# Reading an Antibody Interface on SepF, Swap by Swap

The surface covered on the cell division protein SepF centers on a helix that mixes hydrophobic, polar and acidic side chains, with strands and charged loops alongside. The binder is an antibody Fv. Every structure and binding effect described here comes from computation rather than measurement.

Target sequence: MSLFNKKNNEPVSDIGFDALKFFRVSDSSKIYEYAEEIMHRVPIVINLSDCLITEANEVLLFLTGVLYACDGEIVKIQDKIYLMAQKSDLNGPTLKRFISEYSSKK

Starting design: VH: EVQLVQSGAEVKKPGESLKISCKGSGYTFTKYDIGWVRQMPGKGLEWMGIIAPDDGKTRYSPSFQGQVTISADKSITTAYLQWSSLKASDTAMYYCARIDESLPGTTFHWGQGTLVTVSS VL: DIVMTQTPLSSPVTLGQPASISCRSSQSFSFKILRTFFYWLQQRPGQPPRLLIYEVSKRASGVPDRFSGSGAGTDFTLKISRVEAEDVGVYYCMQTLQAPWTFGGGTKVEIK

A model of the two together, with the target as the first chain:
């Protein structure tokens, strides 16, 4: 359970399931949009299936740098599909459940 | 098992065209990018470029942009490397490679190579 | 472009003795995540290259434990603790951090 009641709007507790944002990415043109979400403690799911791997590497390099600065982490959930969020949120029950259910669907 | 089988050795004259092939099997062809690498005789490896076979998107090393064409035909699970006008300096071994995802680290599956000899 | 500079160009080695190959990158891999983009390849005579080491220090499947990789920043090392006849070939470092992807110039390991 969270350290705080969700009614208090404290950022320490577990996130709601509706907080996740999903992006299907084909190039690096919007990487700052994804960075803004990470910096504002919004978990994002990045689907790189439409990227050449050279572009995918550039997106991953940039966003993992943002994650490092924000004490976040990347989790591979399926081939070319990654969850990026704060470490504290990844250890919470909502994102743990999401990872378990989404990965099993392939 | 993943296999990349390349077309046979070629002996050509300067100015001739050439298209060499790389046929993938044992996996879903459209799911992985195919890269091309040149190795000139007695020299090292050079990355030429890459293609996503599903939609045909390509990216070339600047040294090869405009010098070759990389293409794919997903209906026969085959990638191609093509010259419109060969030069003697194109004499080399050419490898294709299937490139897996970047994390946790890329596995490369290489073809056996195609020797191209261009002599005047 | 990221330039990868290997030394030595040739490493003649007595069977059973160690070999050490260096690769210097023109750009730093100082952060841990950047290690994802650094590799060593082995090319035996007459064969295509094969992946030997990924993430600077992790052995690819089927690679014997006499091969080890290390390094940080701009300086990386591949070591063979005891060279065997099957280790003859050319070794390349490679980066996928930034396109164009680039290789070191290669180091030929041969038995003297």
């Amino acid at each position: 359970m969270s350290l705080f009641n969700k009614k208090n709007n404290e950022p320490v507790s577990d996130i709601g399931f509706d907080a996740l944002k999903f992006f299907r990415v084909s190039d690096s043109s919007k990487i700052y949009e994804y960075a803004e979400e990470i910096m504002h403690r919004v978990p994002i799911v990045i689907n790189l299936s439409d990227c050449l791997i050279t572009e995918a590497n550039e997106v991953l390099l940039f966003l993992t740098g943002v994650l490092y600065a924000c004490d976040g982490e990347i989790v591979k959930i399926q081939d070319k599909i990654y969850l990026m969020a704060q470490k504290s949120d990844l250890n919470g029950p909502t994102l743990k459940r999401f990872i378990s259910e989404y990965s099993s669907k392939k | 098992e993943v296999q990349l089988v390349q077309s046979g050795a070629e002996v050509k004259k300067p100015g001739e065209s050439l298209k060499i092939s790389c046929k993938g099997s044992g996996y879903t062809f459209t799911k992985y990018d195919i890269g091309w690498v040149r190795q000139m005789p007695g020299k090292g490896l050079e990355w030429m470029g890459i293609i996503a076979p599903d939609d045909g998107k390509t990216r070339y090393s600047p040294s090869f942009q405009g010098q070759v064409t990389i293409s794919a035909d997903k209906s026969i699970t085959t990638a191609y490397l093509q010259w419109s006008s060969l030069k003697a300096s194109d004499t080399a071994m050419y490898y294709c490679a299937r490139i897996d995802e970047s994390l946790p680290g890329t596995t490369f599956h290489w073809g056996q190579g195609t020797l191209v000899t261009v002599s005047s | 472009d990221i330039v990868m500079t290997q030394t030595p160009l040739s490493s003649p080695v007595t069977l059973g003795q160690p070999a050490s190959i260096s690769c210097r990158s023109s750009q730093s891999f100082s952060f841990k995540i950047l290690r994802t983009f650094f590799y060593w390849l082995q090319q035996r005579p007459g064969q295509p290259p094969r992946l030997l080491i990924y993430e600077v220090s992790k052995r690819a499947s089927g690679v014997p434990d006499r091969f080890s990789g290390s390094g940080a920043g701009t300086d990386f090392t591949l070591k063979i603790s005891r060279v065997e006849a099957e280790d003859v070939g050319v070794y390349y470092c490679m980066q996928t951090l930034q396109a164009p992807w680039t290789f070191g110039g290669g180091t030929k390991v041969e038995i003297k």

Binder residues carry the label VH or VL and are numbered sequentially along each chain; unlabelled residues belong to SepF. Each step is made from, and compared with, the baseline, meaning the best design so far.

## 1. VH K57→A

What happens when this CDR-H2 lysine shrinks to alanine?

Prediction: Computed binding is about the same, and the baseline stays. The lysine rests against L52, while alanine hardly reaches it, so that contact seems to contribute little.

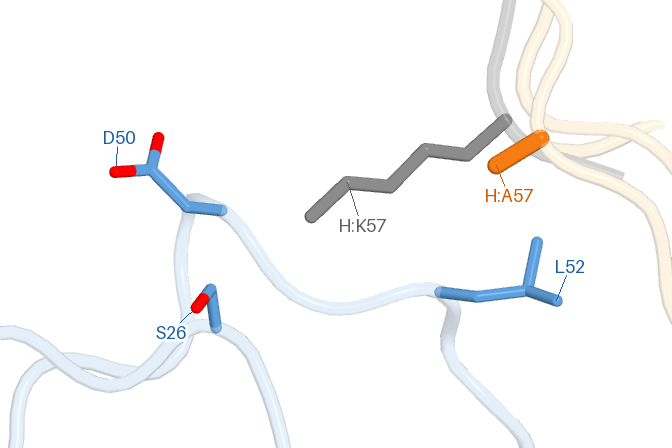
VH K57→A near S26, D50 and L52, with the old side chain gray, the new one orange and target residues blue. Dashes in these pictures mark polar contacts in a single prediction; the discussion ignores those that don't recur across predictions.

## 2. VL F37→D

How does an acid fare in place of this CDR-L1 ring?

Prediction: The variant is expected to be a much weaker binder. Phenylalanine lies against N57, whereas the aspartate variant cannot be placed reliably. Trading a broad packing surface for a partly buried charge is a plausible cause.

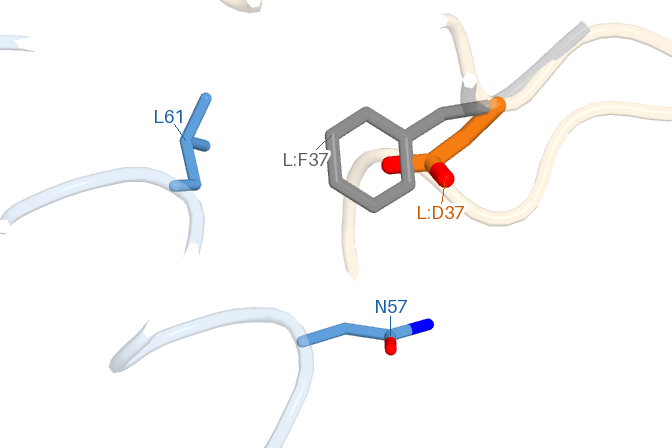
VL F37→D near N57 and L61, with the variant laid onto the baseline's pose.

## 3. VH K31→N, VH K57→F and VL L97→V

What follows from replacing two lysines and shortening a leucine?

Prediction: Predicted affinity is essentially unchanged, so the swaps are not kept. The antibody sits differently, with VH F57 against D50, C51 and L52. VH N31 lacks the lysine's backbone hydrogen bond to K80, and VL V97 loses the leucine's contact with L61. Gains and losses may cancel.

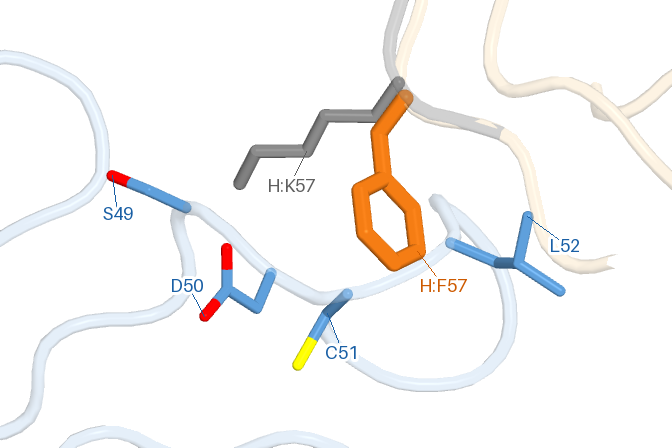
VH K57→F near S49, D50, C51 and L52, with the old binder laid onto the new pose.

## 4. VH S102→Y and VL F31→Y

What does a new tyrosine in each chain do?

Prediction: The pair is computed to be neutral, leaving the baseline in place. VH Y102 trades serine's hydrogen bond to N57 for packing against L48, I53, A56 and L60, while VL Y31 loses phenylalanine's contact with Y68. Neither effect can be judged alone.

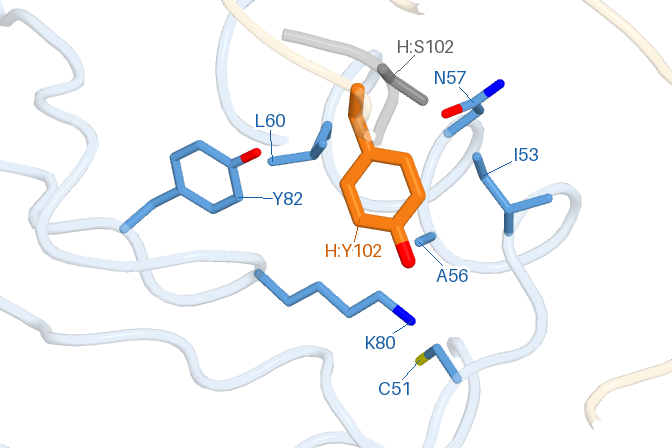
VH S102→Y among I53, A56, N57 and L60.

## 5. VH K31→L, VH Y32→F and VL A99→G

Suppose CDR-H1 becomes more hydrophobic while CDR-L3 loses a methyl group?

Prediction: Computed binding goes down sharply. In the baseline, the VH K31 backbone bonds to K80, VL A99 touches T54, and VH Y32 has no lasting contact. The variant has no dependable pose, so contacts cannot identify the cause.

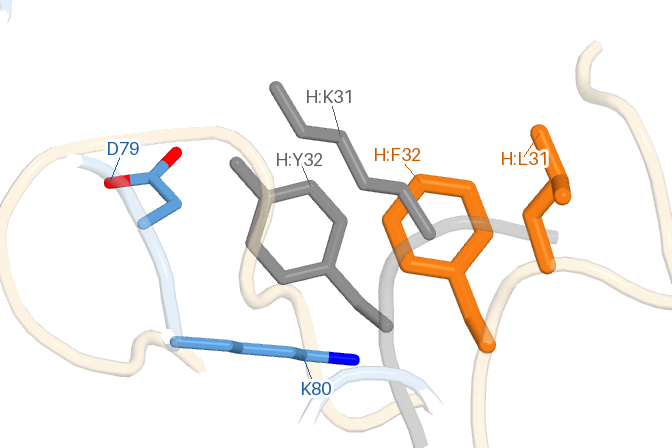
VH K31→L and VH Y32→F near D79 and K80.

## 6. VH E101→T

What if this CDR-H3 glutamate becomes small and neutral?

Prediction: Predicted affinity is higher, and this becomes the baseline. Glutamate forms a salt bridge with K76 and a hydrogen bond to the K80 backbone, but sits near the negative D79. Threonine instead nestles against I53 and K80, and relief from repulsion may outweigh the lost bonds.

Elsewhere, the VL A99 backbone gains a hydrogen bond to E58, while VH S102 releases N57 and VH L103 leaves Y82.

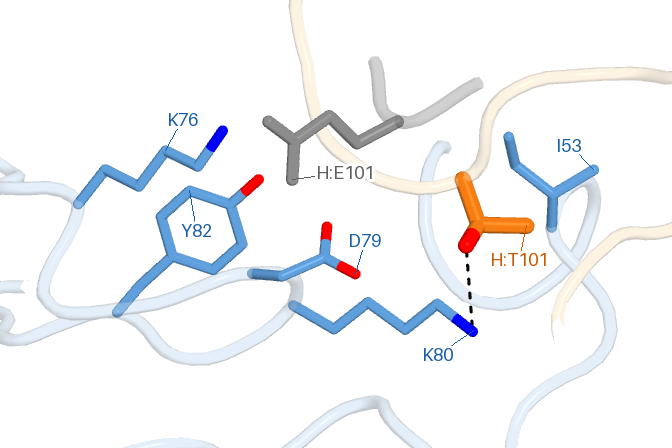
VH E101→T among I53, K76, D79, K80 and Y82.

## 7. VH I51→Y and VH L103→F

How do aromatic rings compare with these two branched side chains?

Prediction: The swaps are computed to be strongly unfavorable. Beforehand, VH I51 only grazes L52, and the VH L103 backbone bonds to K76. Afterward, no trustworthy pose emerges, so crowding by either ring is only a guess.

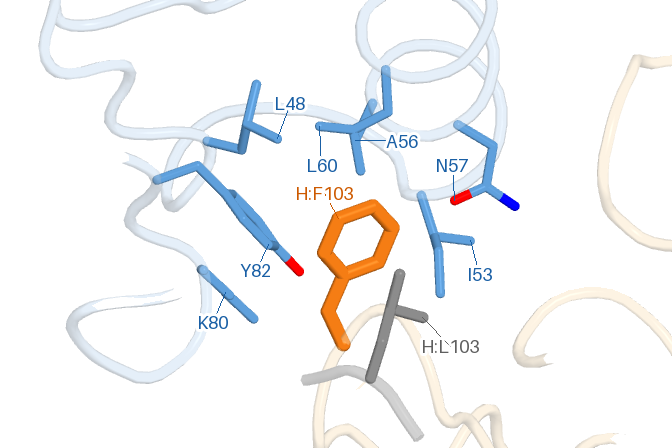
VH L103→F near I53, N57, L60, K80 and Y82.

## 8. VH K31→W and VH T101→Y

What do large rings bring to CDR-H1 and CDR-H3?

Prediction: This design is expected to be a weaker binder. VH Y101 keeps threonine's contacts with I53 and K80 and adds A56. However, VH W31 lacks the lysine's backbone bond to K80, and VH R59 loses its salt bridge with E55. The added packing apparently does not cover the polar losses.

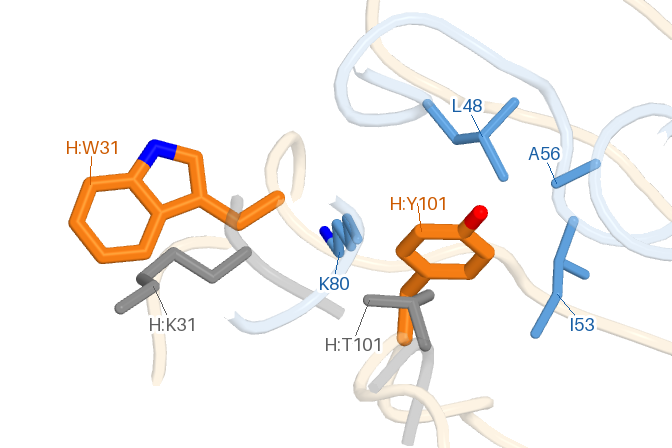
VH T101→Y and VH K31→W near L48, I53, A56 and K80.

## 9. VH T101→E and VL L97→E

What happens with glutamate at both positions?

Prediction: Predicted affinity is far lower. In the baseline, VH T101 touches I53 and K80, and VL L97 touches L61; the variant's placement is uncertain. The VH swap reverses step 6, and a charge facing hydrophobic L61 may add to the cost.

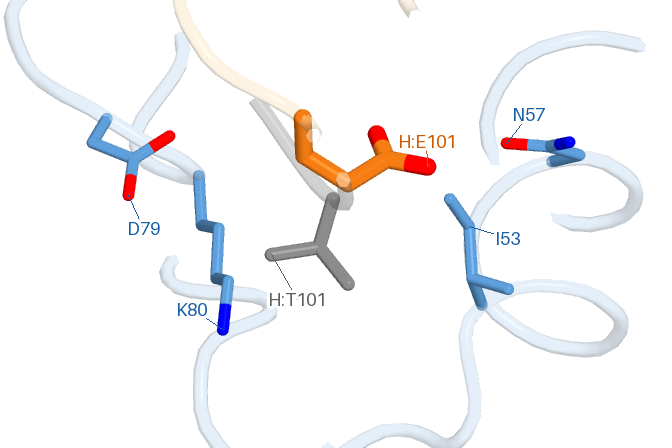
VH T101→E near I53, N57, D79 and K80, with the variant laid onto the baseline's pose.

## 10. VH I50→F and VL A99→S

How does the interface respond to an added ring and a hydroxyl?

Prediction: Computed binding goes down. VH F50 meets I53 and T54 where isoleucine meets L52. VL S99 only brushes T54 and E58, losing alanine's packing and backbone bond.

Among other rearrangements, the E55 salt bridge passes from VH R59 to VH K57, and VH W47 leaves T54. This suggests there is little spare room around T54.

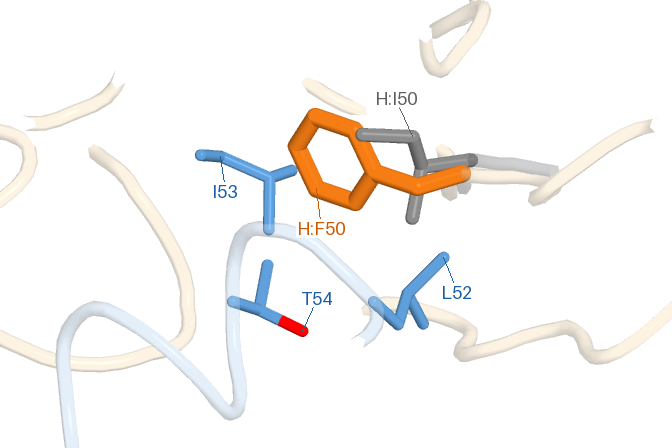
VH I50→F beside L52, I53 and T54.

## 11. VH T58→V and VL L97→V

What difference do two valines make?

Prediction: Predicted affinity holds about level, and the baseline stays. VH V58 skims L52 as threonine does, and VL V97 keeps leucine's contact with L61. VH K57 loses a hydrogen bond to the D50 backbone, at little apparent cost.

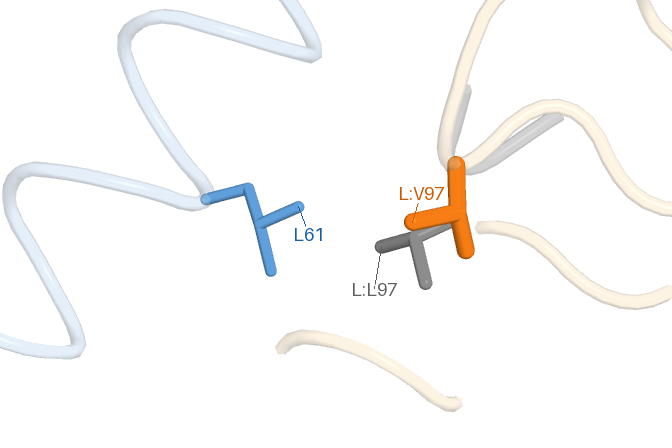
VL L97→V beside L61.

## 12. VH T101→Q and VH L103→D

What if CDR-H3 takes on an amide and an acid?

Prediction: The result is expected to be a much stronger binder and becomes the baseline. VH Q101 keeps the I53 contact, leaves K80 and hydrogen-bonds to N57. VH D103 loses leucine's backbone bond to K76 and finds no stable partner.

VL Q98 now touches E58, while VH K31 and VH K57 lose their bonds to K80 and D50. These contacts do not explain so large a gain, and neither swap can be credited alone.

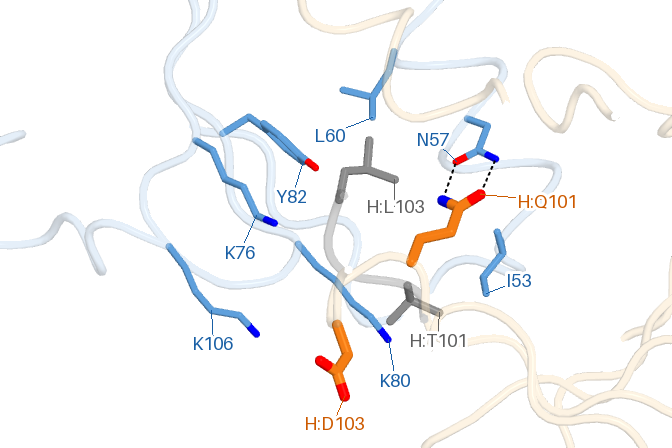
VH T101→Q and VH L103→D near I53, N57, K76, K80 and Y82.

## 13. VH R59→H, VH D103→W and VL T96→E

What comes of placing histidine, tryptophan and glutamate in three different loops?

Prediction: Computed binding goes down steeply. The pose shifts, and VH W103, unlike the aspartate, spreads over L60, L61, T64, I74 and Y82. VL E96 bonds to N57, as threonine's backbone does. But VH H59 lacks arginine's salt bridges with E55 and E58, a loss that may outweigh the new packing.

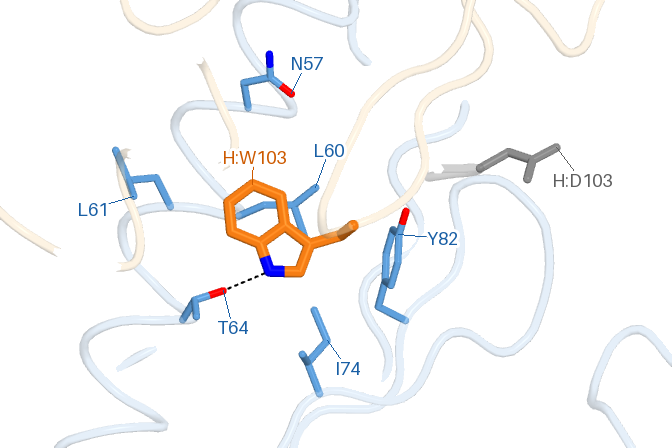
VH D103→W near L60, L61, T64, I74 and Y82, with the old binder laid onto the new pose.

## 14. VL F31→M, VL I33→L and VL L97→D

How do two hydrophobic swaps combine with a new acid?

Prediction: The combination is computed to be unfavorable. The original residues touch T64, I74 and L61, respectively. In a different pose, VL M31 grazes SepF's Y32, VL L33 meets E58 and F62, and VL D97 has no consistent contact. As in step 9, an acid may suit L61 poorly, though neither step isolates it.

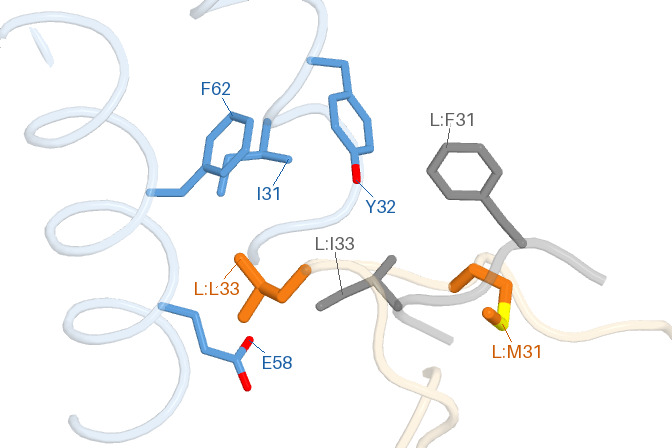
VL I33→L and VL F31→M near SepF's I31, Y32, E58 and F62, with the old binder laid onto the new pose.

## 15. VH D33→Q, VH Q101→T and VH P104→E

What if CDR-H1 loses an acid while CDR-H3 gains one and returns to threonine?

Prediction: Computed binding goes up, and all three swaps enter the baseline. VH Q33 keeps aspartate's packing and hydrogen bond with I53, and also reaches L52 and the C51 backbone. VH T101 exchanges I53 and N57 for a hydrogen bond to D79 and contact with K80.

Like proline, VH E104 has no steady partner. Still, the VH S102 backbone now bonds to K76 and D79, replacing that residue's earlier D79 bond, and VH D103 bonds to the D79 backbone. Glutamine's reach and a resettled CDR-H3 may both contribute.

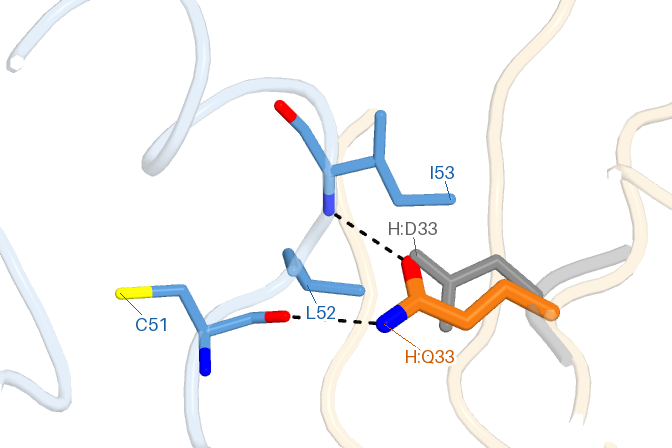
VH D33→Q beside C51, L52 and I53.

## 16. VH T101→S

What does removing threonine's methyl group do?

Prediction: Predicted affinity is about the same, so threonine stays. Serine keeps the hydrogen bond to D79 but not the packing against K80, suggesting that the methyl is dispensable.

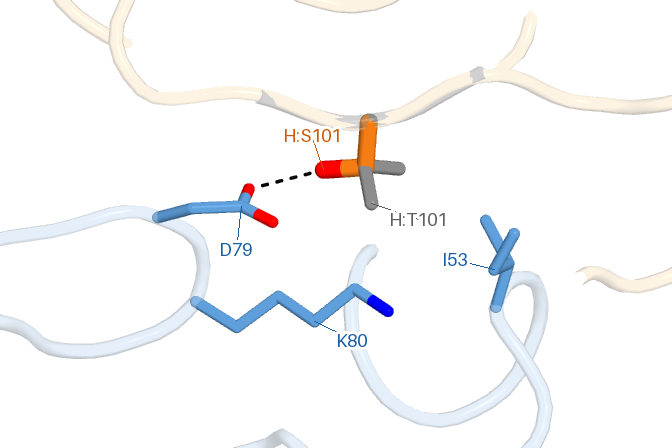
VH T101→S near I53, D79 and K80.

## What does SepF want from a binder?

The best design is that of step 15, which is expected to be a much stronger binder than the start. It carries VH D33→Q, VH E101→T, VH L103→D and VH P104→E.

Final design: VH: EVQLVQSGAEVKKPGESLKISCKGSGYTFTKYQIGWVRQMPGKGLEWMGIIAPDDGKTRYSPSFQGQVTISADKSITTAYLQWSSLKASDTAMYYCARIDTSDEGTTFHWGQGTLVTVSS VL: DIVMTQTPLSSPVTLGQPASISCRSSQSFSFKILRTFFYWLQQRPGQPPRLLIYEVSKRASGVPDRFSGSGAGTDFTLKISRVEAEDVGVYYCMQTLQAPWTFGGGTKVEIK

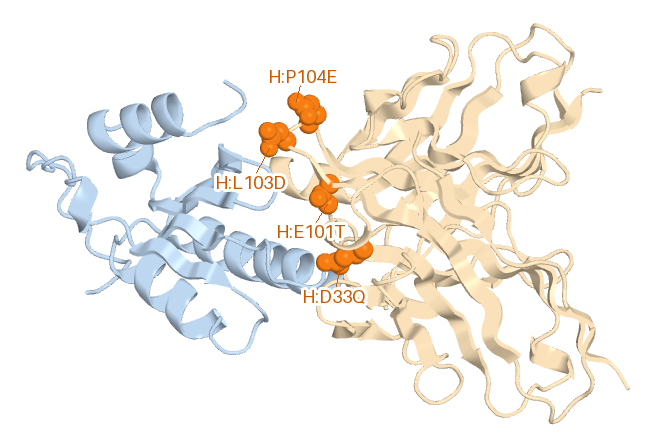
The whole final complex, with SepF pale blue, the binder pale orange and side chains that differ from the start as orange spheres.

Along the helix, the predictions favor hydrophobic cover. VH W47, VH I99, VL W101 and the small VL A99 surround I53 and T54. The VL F37 ring lies against N57, which also bonds to the VL T96 backbone. VL L34 and VL L97 meet L61, VL F31 covers T64 and Y68, and VL I33 reaches the strand residues I74 and Y82.

Around that core, they favor matched polar groups: positive VH R59 for E55 and E58, the VH Q33 amide for the C51 and I53 backbone, and a modest, neutral polar residue at VH 101. The highest-ranked designs also carry aspartate at VH 103, though that swap is never tested alone.

The predictions argue against aspartate at VL 37 and glutamate at VH 101. With less certainty, because the swaps come in groups, they also disfavor acids at VL 97, losing VH R59, replacing VL A99, and aromatic rings at VH 50, VH 101 or VH 103.